The target is the divalent-cation tolerance protein CutA from a Nitrospinota bacterium. Its site spans helices, strands and loops, mixing many acidic side chains with a few aromatic ones.

Target sequence: MKDGRAFRVVLCTAGSEEEGARIAKSLVEQKLCACVNLAPGVRSFYRWEGAVQDDAEVLLIIKTTQEKLQALSDHLAEIHGYDVPEVLAIAVDQGSASYLEWLAESCAD

The binder is an antibody Fv, starting from: VH: EVQLVESGGGLIQPGGSLRLSCAASGFTFSLYRISWVRQAPGKGLEWVSVIKVQGYTRYADSVKGRFTISRDNSKNTLYLQMSSLRAEDTAVYYCARLGGRHRPYWGQGTMVTVSS VL: DIQMTQSPFTLSASVGDRVTITCRASQSISKELNWYQQKPGKAPKLLIYAATKLDSGVPSRFSGSESGTDFTLTISSLQPEDFATYYCQQYDLYPYTFGQGTKVEIK

Co-folded model of the target and the binder:
């Protein structure tokens, strides 16, 4: 295991698998991340305008670098179908050497 | 109830400038993207511009470089600054809450006429 | 840009007729499609959102369906108050785009 603190896992949700896939492809094509896992079957409960919502969503698990984080966030704000999309970054502590090397290379301009 | 009320329309000469306003009420304005949509007399609907919650803007190609969308969340007001106006900009301009997974709402529109 | 091809442009029908209006998207738009009704001098009124969901207060004679990139608005039994122009609108990608409209006229 190698030091991974220059890398980020970003959690983001979308309203459909089709939207999630479109976002995922755009992020990878733009080199804003190395990889996106798309996990369907998410059921989200939250308060909005005074009422509790109950929505079906998909989860995007995005692997990127700290360096790309702001550009990734900006791109999501531009293309995401939600007004207030969930975008939360979690710092990686450690990762396998070969995976972190690939991740960094995949985000390189 | 959600309300969107446009104002600032009128008659203007080609090349002129005009600022439209949209007063919003009945929802938390700062948490929604808001669009301008226009309709020329006897024609269909054309999306003009959007401003998102984070402040990002997009424009239709037909108005890019001439129109500027903005918002003042403290006043619950959306703006469209129009400049270098042309006859083809003649339309009813609607303020509309579109997209974002929320029910769309439309104002009643304000008429802009660009004529010599 | 996503083109929305709406047909027919004009439709004449009698009260009680079943009316169908179609929109074809030039690419996949998921279910990100609205149907509007507009009467002269009025703002568009939402009928259907998310391709198939009926807006609150809209009569049940209105329905929406989808197949791939083809979307259909159906009025099961046309009423006198349904004289209007109907528009589809995609909200998947900017620029948001509308169909050209379908004017429904009573014979």
């Amino acid at each position: 295991m190698k030091d991974g603190r220059a890398f980020r896992v970003v959690l983001c949700t979308a309203g459909s698998e089709e939207e999630g896939a479109r976002i995922a492809k755009s992020l990878v094509e733009q080199k804003l991340c190395a990889c996106v896992n798309l996990a369907p079957g998410v059921r989200s409960f939250y308060r909005w305008e005074g009422a509790v919502q109950d929505d079906a969503e998909v989860l995007l698990i995005i692997k990127t670098t700290q360096e790309k984080l702001q550009a990734l966030s900006d791109h999501l704000a531009e293309i995401h179908g939600y007004d207030v999309p969930e975008v939360l970054a979690i710092a990686v502590d450690q990762g396998s050497a070969s995976y972190l090397e690939w991740l960094a290379e995949s985000c390189a301009d | 109830e959600v309300q969107l009320v446009e104002s600032g329309g009128g008659l203007i000469q080609p090349g002129g400038s005009l600022r439209l306003s949209c007063a919003a009420s009945g929802f938390t304005f700062s948490l929604y993207r808001i669009s301008w949509v226009r309709q020329a007399p006897g024609k269909g609907l054309e999306w003009v511009s959007v401003i998102k919650v984070q402040g990002y803007t997009r424009y239709a190609d037909s108005v890019k470089g001439r129109f500027t969308i903005s918002r003042d969340n403290s006043k619950n007001t959306l703006y469209l600054q129009m400049s270098s106006l042309r006859a083809e900009d003649t339309a009813v301009y609607y303020c509309a809450r579109l997209g974002g997974r929320h029910r769309p709402y439309w104002g009643q529109g304000t008429m802009v006429t660009v004529s010599s | 840009d996503i083109q929305m091809t709406q047909s027919p442009f004009t439709l004449s029908a009698s009260v009680g007729d079943r009316v169908t209006i179609t929109c074809r998207a030039s690419q996949s738009i998921s279910k990100e499609l609205n149907w509007y009704q507009q009467k002269p001098g009025k703002a568009p009124k939402l009928l259907i959102y998310a391709a198939t969901k009926l807006d609150s207060g809209v009569p049940s004679r209105f329905s929406g369906s989808e197949s791939g990139t083809d979307f259909t608005l159906t009025i099961s039994s046309l009423q006198p108050e349904d004289f209007a122009t109907y528009y589809c609108q995609q909200y998947d990608l900017y620029p948001y785009t509308f169909g050209q409209g379908t004017k429904v006229e009573i014979k």

Numbering runs sequentially along each chain and follows no antibody scheme. Every structure and binding effect here is computed; nothing is measured.

Does heavy-chain His102 to Tyr impair binding? Prediction: yes, severely. This CDR-H3 histidine packs against target Trp48 and Asp83 and hydrogen-bonds to the latter. The variant cannot be placed reliably, but a larger ring may not fit between them.

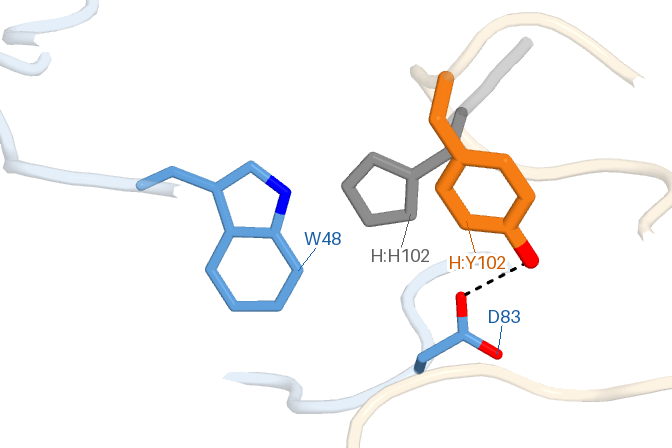
Heavy-chain His102 to Tyr beside target Trp48 and Asp83, with the old side chain gray, the new orange and target residues blue. Only one of the repeated predictions is pictured each time, with dashes for its possible hydrogen bonds; the description keeps to bonds found in a majority of the models.

Would heavy-chain Arg101 to Val hurt the binder's grip? Prediction: yes, badly. The CDR-H3 arginine forms salt bridges with target Asp55 and Glu57, hydrogen-bonds to Tyr46 and Tyr82, and rests against Tyr82. No dependable pose emerges with valine, which lacks both the reach and the charge.

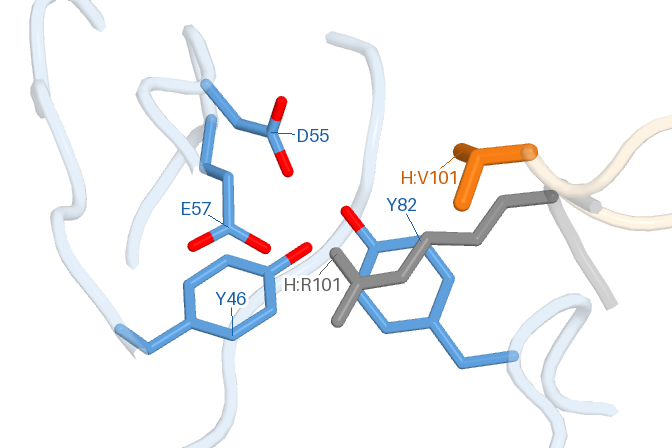
Heavy-chain Arg101 to Val, overlaid on the earlier pose, with target Tyr46, Asp55, Glu57 and Tyr82.

Say we engineer heavy-chain Gly99 to Tyr. Gain, loss or no real change? Prediction: a loss. Glycine only grazes target Asp83, and the variant's position is uncertain. A ring could crowd the interface or reshape CDR-H3.

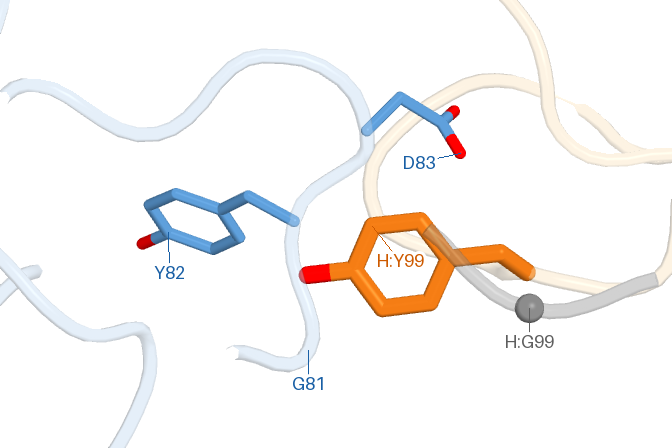
Heavy-chain Gly99 to Tyr near target Gly81, Tyr82 and Asp83.

Is heavy-chain His102 to Lys deleterious? Prediction: yes, though less so than tyrosine. Again the pose is unresolved. Positive charge might suit target Asp83, but a flexible lysine probably cannot replace a compact ring against Trp48.

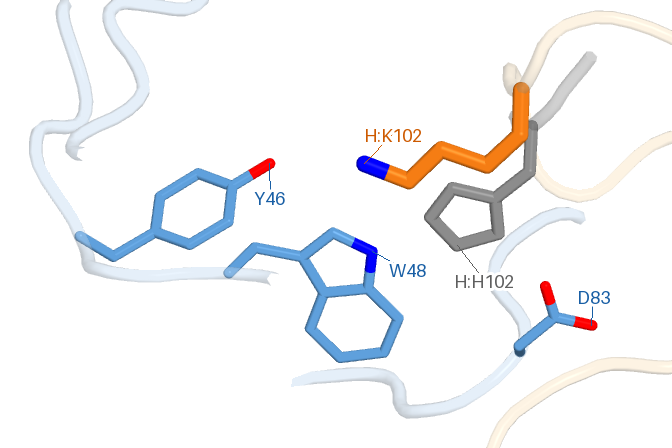
Heavy-chain His102 to Lys with target Tyr46, Trp48 and Asp83.

Do heavy-chain Arg33 to Glu and Lys52 to Phe together leave binding intact? Prediction: no, they greatly impair it. Arg33, in CDR-H1, pairs with target Asp83 and hydrogen-bonds to the backbone of His80 and Tyr82; Lys52, in CDR-H2, bonds to the Glu78 backbone. The variant finds no convincing placement. Charge repulsion and lost hydrogen bonds are both plausible, and the mutations cannot be judged separately.

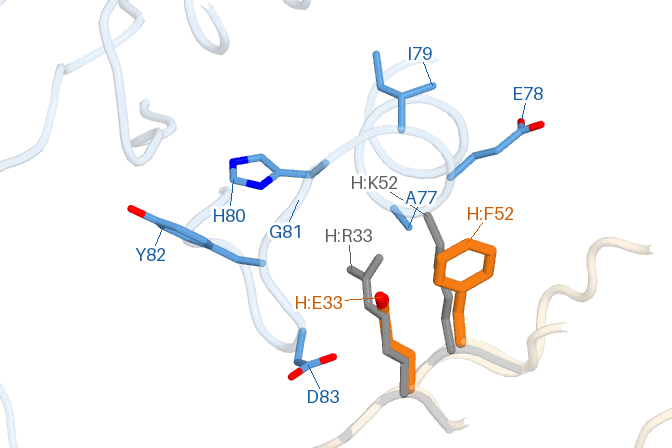
Heavy-chain Arg33 to Glu and Lys52 to Phe, overlaid on the earlier pose, along target Ala77 through Asp83.

Would you expect heavy-chain Arg101 to Tyr to loosen the hold? Prediction: yes, greatly. The pose is uncertain, as with valine. Tyrosine can pack and hydrogen-bond, so the missing positive charge beside target Asp55 and Glu57 is the likely common cause.

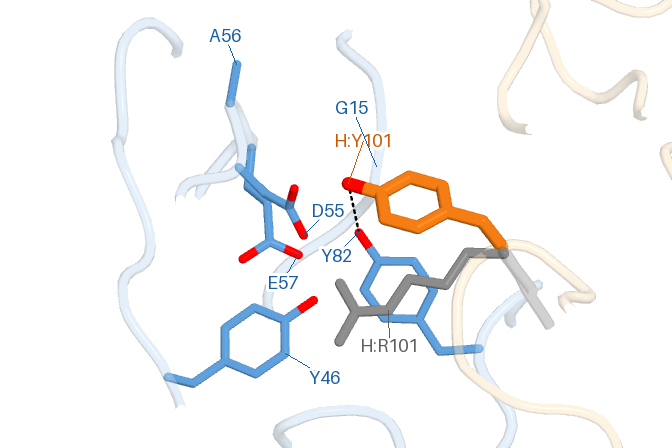
Heavy-chain Arg101 to Tyr with target Tyr46, Asp55, Glu57 and Tyr82.

Does heavy-chain Thr28 to Gln impair binding? Prediction: no, binding stays about the same. This CDR-H1 position loses its side-chain hydrogen bond to target Glu49 but keeps the backbone one, suggesting that the side chain adds little. The starting design remains the current lead.

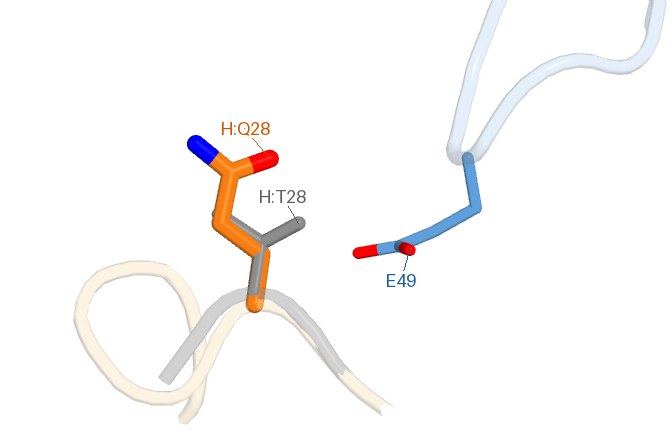
Heavy-chain Thr28 to Gln beside target Glu49.

Would heavy-chain Phe27 to Asn with Tyr32 to Trp hurt the grip? Prediction: yes, it weakens. Phe27 hardly reaches target Glu49, whereas Tyr32 packs against and hydrogen-bonds to both Trp48 and Glu49. Without a trustworthy pose, either the lost hydroxyl or a disturbed CDR-H1 could be responsible.

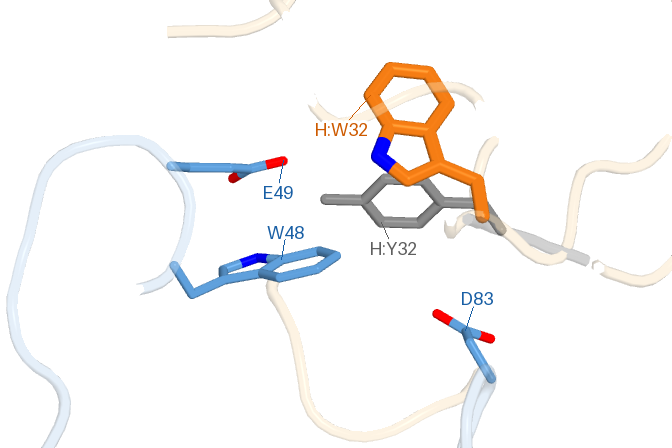
Heavy-chain Tyr32 to Trp with target Trp48, Glu49 and Asp83.

Say we introduce heavy-chain Val53 to Phe. Gain, loss or neither? Prediction: a large loss. The CDR-H2 valine sits against target Asp83. The variant has no settled pose, and the space may simply be too small for a phenyl ring.

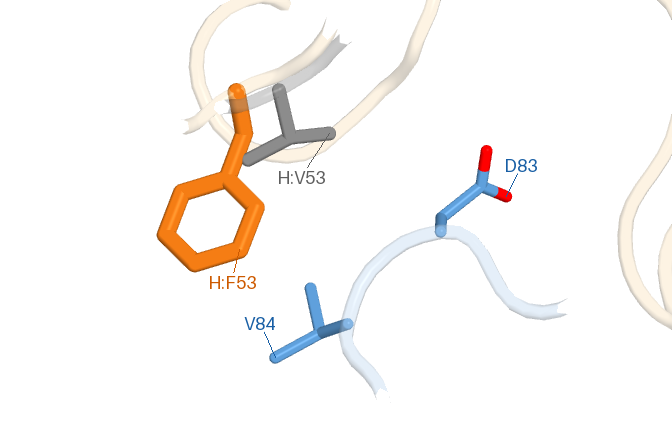
Heavy-chain Val53 to Phe near target Asp83 and Val84.

Is heavy-chain Arg33 to Gln deleterious? Prediction: no, it is advantageous, and this round's variant becomes the current lead. Glutamine gives up the salt bridge to target Asp83 and the bonds to the His80 and Tyr82 backbone. It bonds to the Gly81 backbone instead, while its own backbone still holds Asp83.

Elsewhere, heavy-chain Arg97 gains a salt bridge to target Glu49, heavy-chain Tyr32 packs against Asp83, and heavy-chain His102 switches its hydrogen bond from Asp83 to Tyr46. Bonds to target Tyr82 and Glu18 lapse. Perhaps the shorter side chain lets its neighbors settle better.

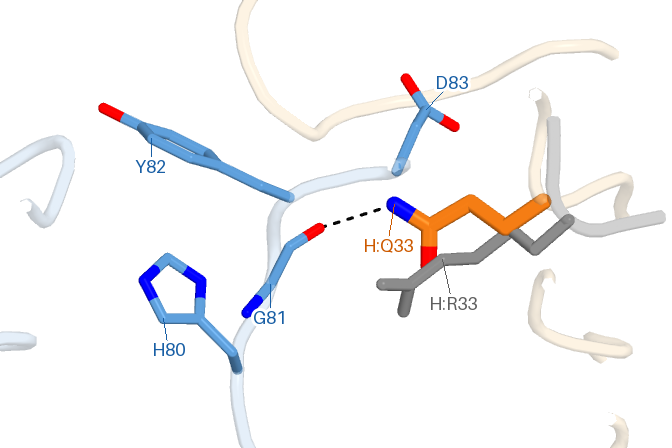
Heavy-chain Arg33 to Gln with target His80, Gly81, Tyr82 and Asp83.

Does light-chain Glu32 to Arg leave binding intact? Prediction: yes, and improves it. The CDR-L1 glutamate lies close to target Glu19, like charge against like. Arginine forms a salt bridge there and packs against Gly15, while heavy-chain Gly100 picks up a backbone bond to target Gly81. Turning repulsion into attraction probably explains the gain, and the mutation joins the current lead.

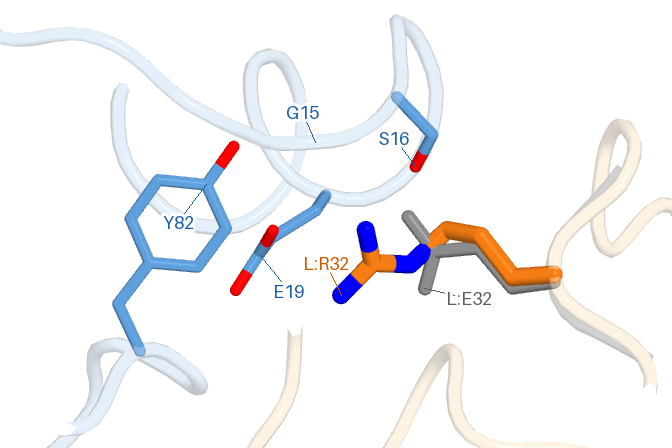
Light-chain Glu32 to Arg with target Gly15, Ser16, Glu19 and Tyr82.

Would you expect heavy-chain Lys52 to Trp to loosen the hold? Prediction: yes, sharply. Lysine now packs against target Glu78 and bonds to the backbone of Glu78 and His80. Tryptophan yields no credible pose. Like the earlier phenylalanine, it puts a bulky ring where a slender hydrogen-bond donor seems to fit.

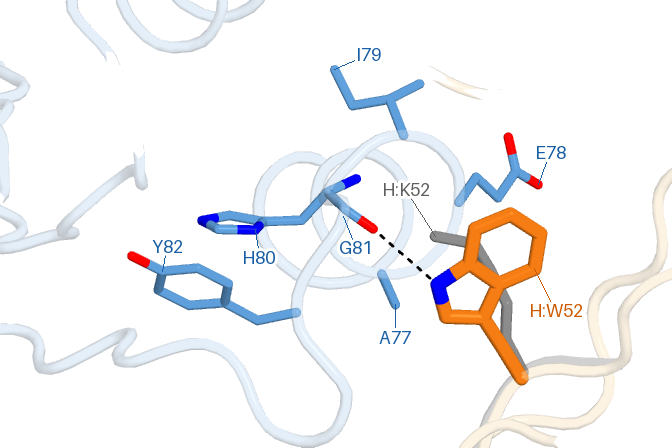
Heavy-chain Lys52 to Trp along target Ala77 through Tyr82.

Do heavy-chain Gln33 to Arg and Tyr56 to Phe together impair binding? Prediction: yes. Arginine regains its salt bridge to target Asp83, but heavy-chain Lys52 loses its packing on Glu78 and its bond to His80. Phenylalanine still packs against the target helix but cannot make tyrosine's hydrogen bond to the Asp74 backbone. The result agrees with the earlier preference for glutamine, though either mutation may contribute.

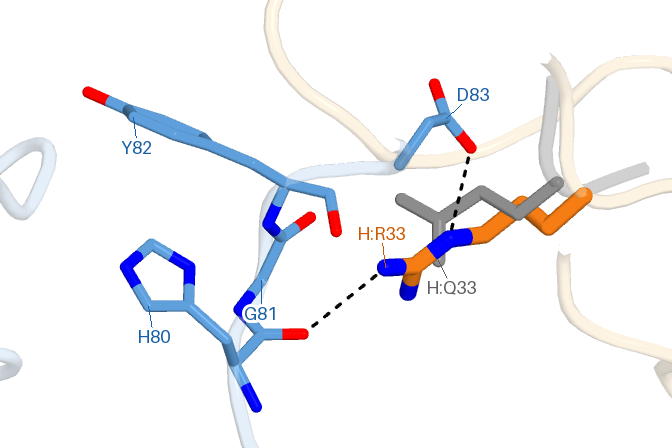
Heavy-chain Gln33 to Arg with target His80, Gly81, Tyr82 and Asp83.

Would heavy-chain Tyr32 to Ala with His102 to Val hurt the grip? Prediction: yes, it weakens. Alanine loses tyrosine's contacts with target Trp48 and Glu49 and only brushes Asp83. Valine still touches Trp48 but loses Tyr46 and histidine's hydrogen bonds. A new salt bridge from heavy-chain Arg97 to target Asp83 apparently cannot make up for removing both rings.

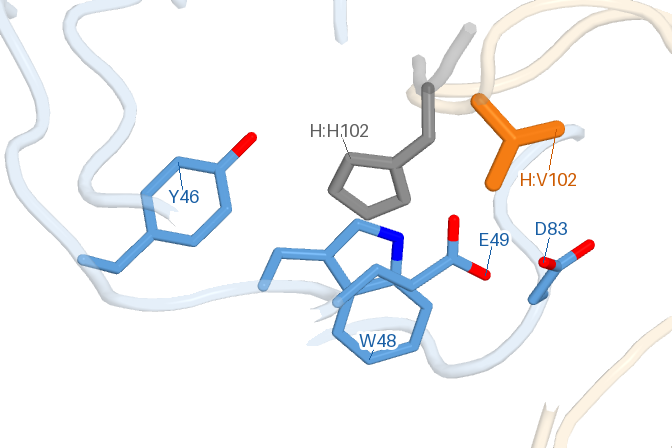
Heavy-chain His102 to Val with target Tyr46, Trp48, Glu49 and Asp83.

Say we combine heavy-chain Tyr105 to Trp with light-chain Ser30 to Glu. Gain, loss or neither? Prediction: a loss. Neither ring at heavy-chain 105 makes lasting target contact. Serine hydrogen-bonds to target Glu18; glutamate bonds to the backbone of Glu17 and Glu18 but brings its charge near that of Glu17. Heavy-chain Arg101 also loses its salt bridge to target Asp55. Repulsion is plausible, though this round does not isolate it.

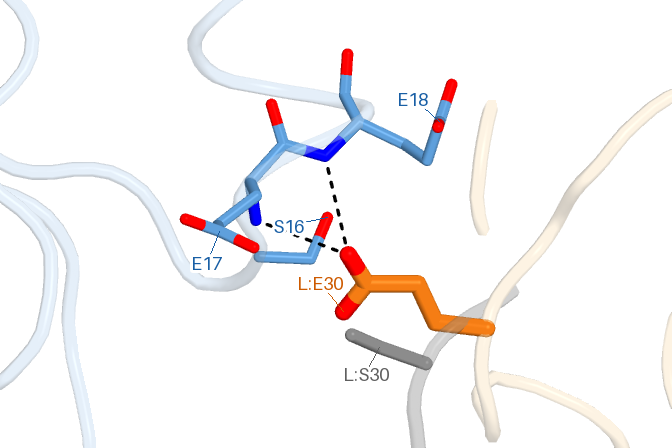
Light-chain Ser30 to Glu with target Ser16, Glu17 and Glu18.

Is light-chain Tyr96 to His deleterious? Prediction: no, it is about neutral. The CDR-L3 tyrosine only skims target Gly81, and histidine makes no persistent contact, so little seems to be at stake. The current lead stays.

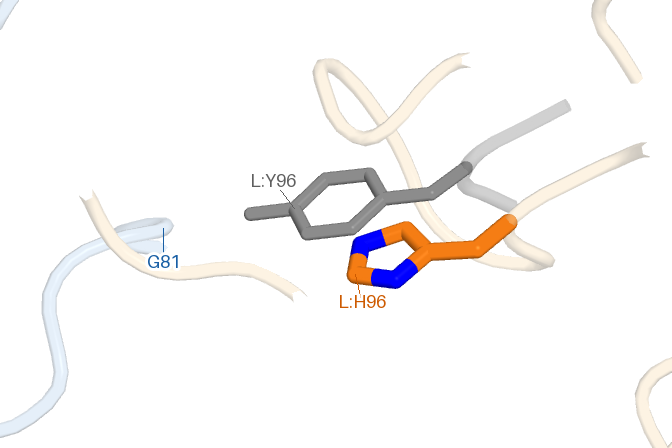
Light-chain Tyr96 to His near target Gly81.

Does light-chain Leu93 to Trp leave binding intact? Prediction: yes, essentially untouched. Leucine packs against target Arg22; tryptophan adds Glu19, Ile23 and Ile79. However, light-chain Asp92 loses a backbone bond to target Arg22 and sits near the like charge of Glu19, possibly offsetting the extra packing. Leucine is retained.

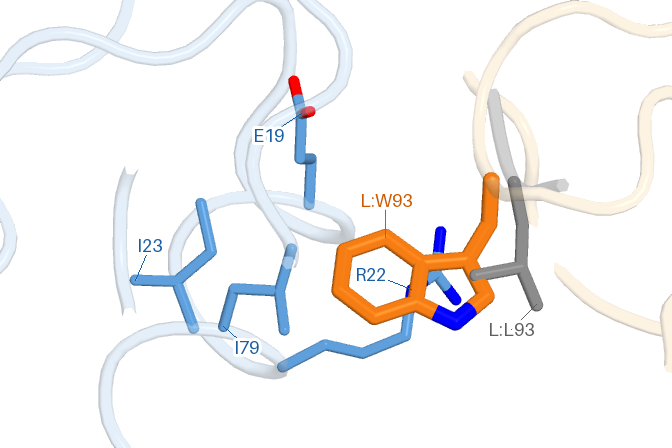
Light-chain Leu93 to Trp with target Glu19, Arg22, Ile23 and Ile79.

Would you expect heavy-chain Ile34 to Leu with Gln54 to Lys to loosen the hold? Prediction: no, it tightens, and both mutations are kept. Position 34 has no stable target contact either way, and lysine packs against target Ala77 just as glutamine does. The contacts do not explain the gain; added positive charge near an acidic surface and subtler internal packing are both possibilities.

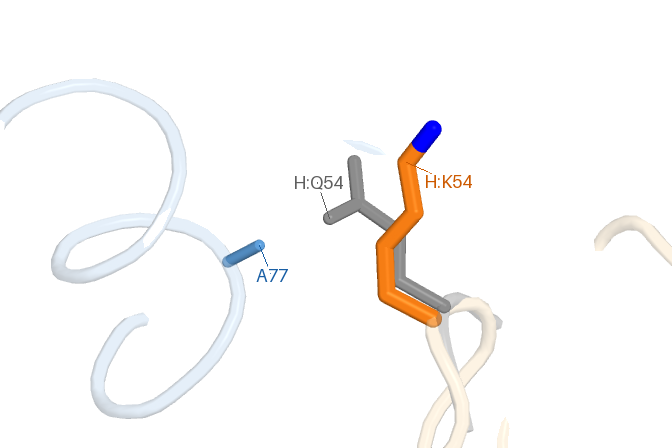
Heavy-chain Gln54 to Lys beside target Ala77.

The best design overall therefore carries heavy-chain Arg33 to Gln, Ile34 to Leu and Gln54 to Lys, plus light-chain Glu32 to Arg. It is predicted to bind far better than the start, with moderate confidence in the modelled interface.

Final sequence: VH: EVQLVESGGGLIQPGGSLRLSCAASGFTFSLYQLSWVRQAPGKGLEWVSVIKVKGYTRYADSVKGRFTISRDNSKNTLYLQMSSLRAEDTAVYYCARLGGRHRPYWGQGTMVTVSS VL: DIQMTQSPFTLSASVGDRVTITCRASQSISKRLNWYQQKPGKAPKLLIYAATKLDSGVPSRFSGSESGTDFTLTISSLQPEDFATYYCQQYDLYPYTFGQGTKVEIK

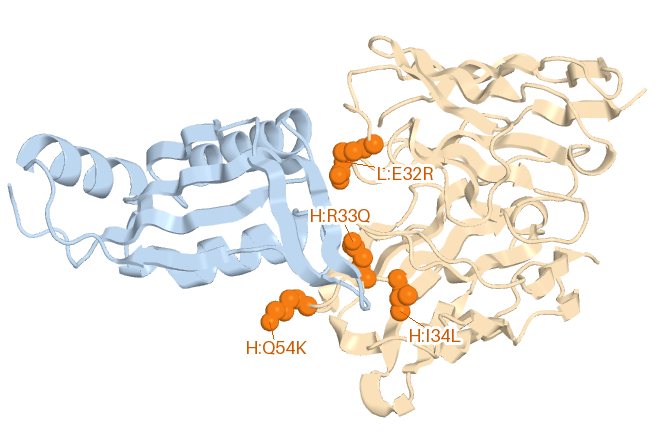
The final complex, with the target pale blue, the binder pale orange and side chains that differ from the start as orange spheres.

What, then, does this target want? The predictions favor arginine facing its acidic residues: heavy-chain 101 at Asp55 and Glu57, and light-chain 32 at Glu19. Along the target's loop from His80 to Asp83, they favor hydrogen bonds to the backbone, from neutral glutamine at heavy-chain 33 and lysine at heavy-chain 52. Against target Trp48 they favor histidine at heavy-chain 102 and, on evidence from paired mutations only, tyrosine at heavy-chain 32.

They disfavor bulky rings at heavy-chain 52, 53 and 99, losing the charge at heavy-chain 101, and probably acidic side chains facing the target's glutamates. Heavy-chain 28 and light-chain 93 and 96 tolerate the changes tried, and an extra salt bridge or more packing does not by itself ensure better predicted binding.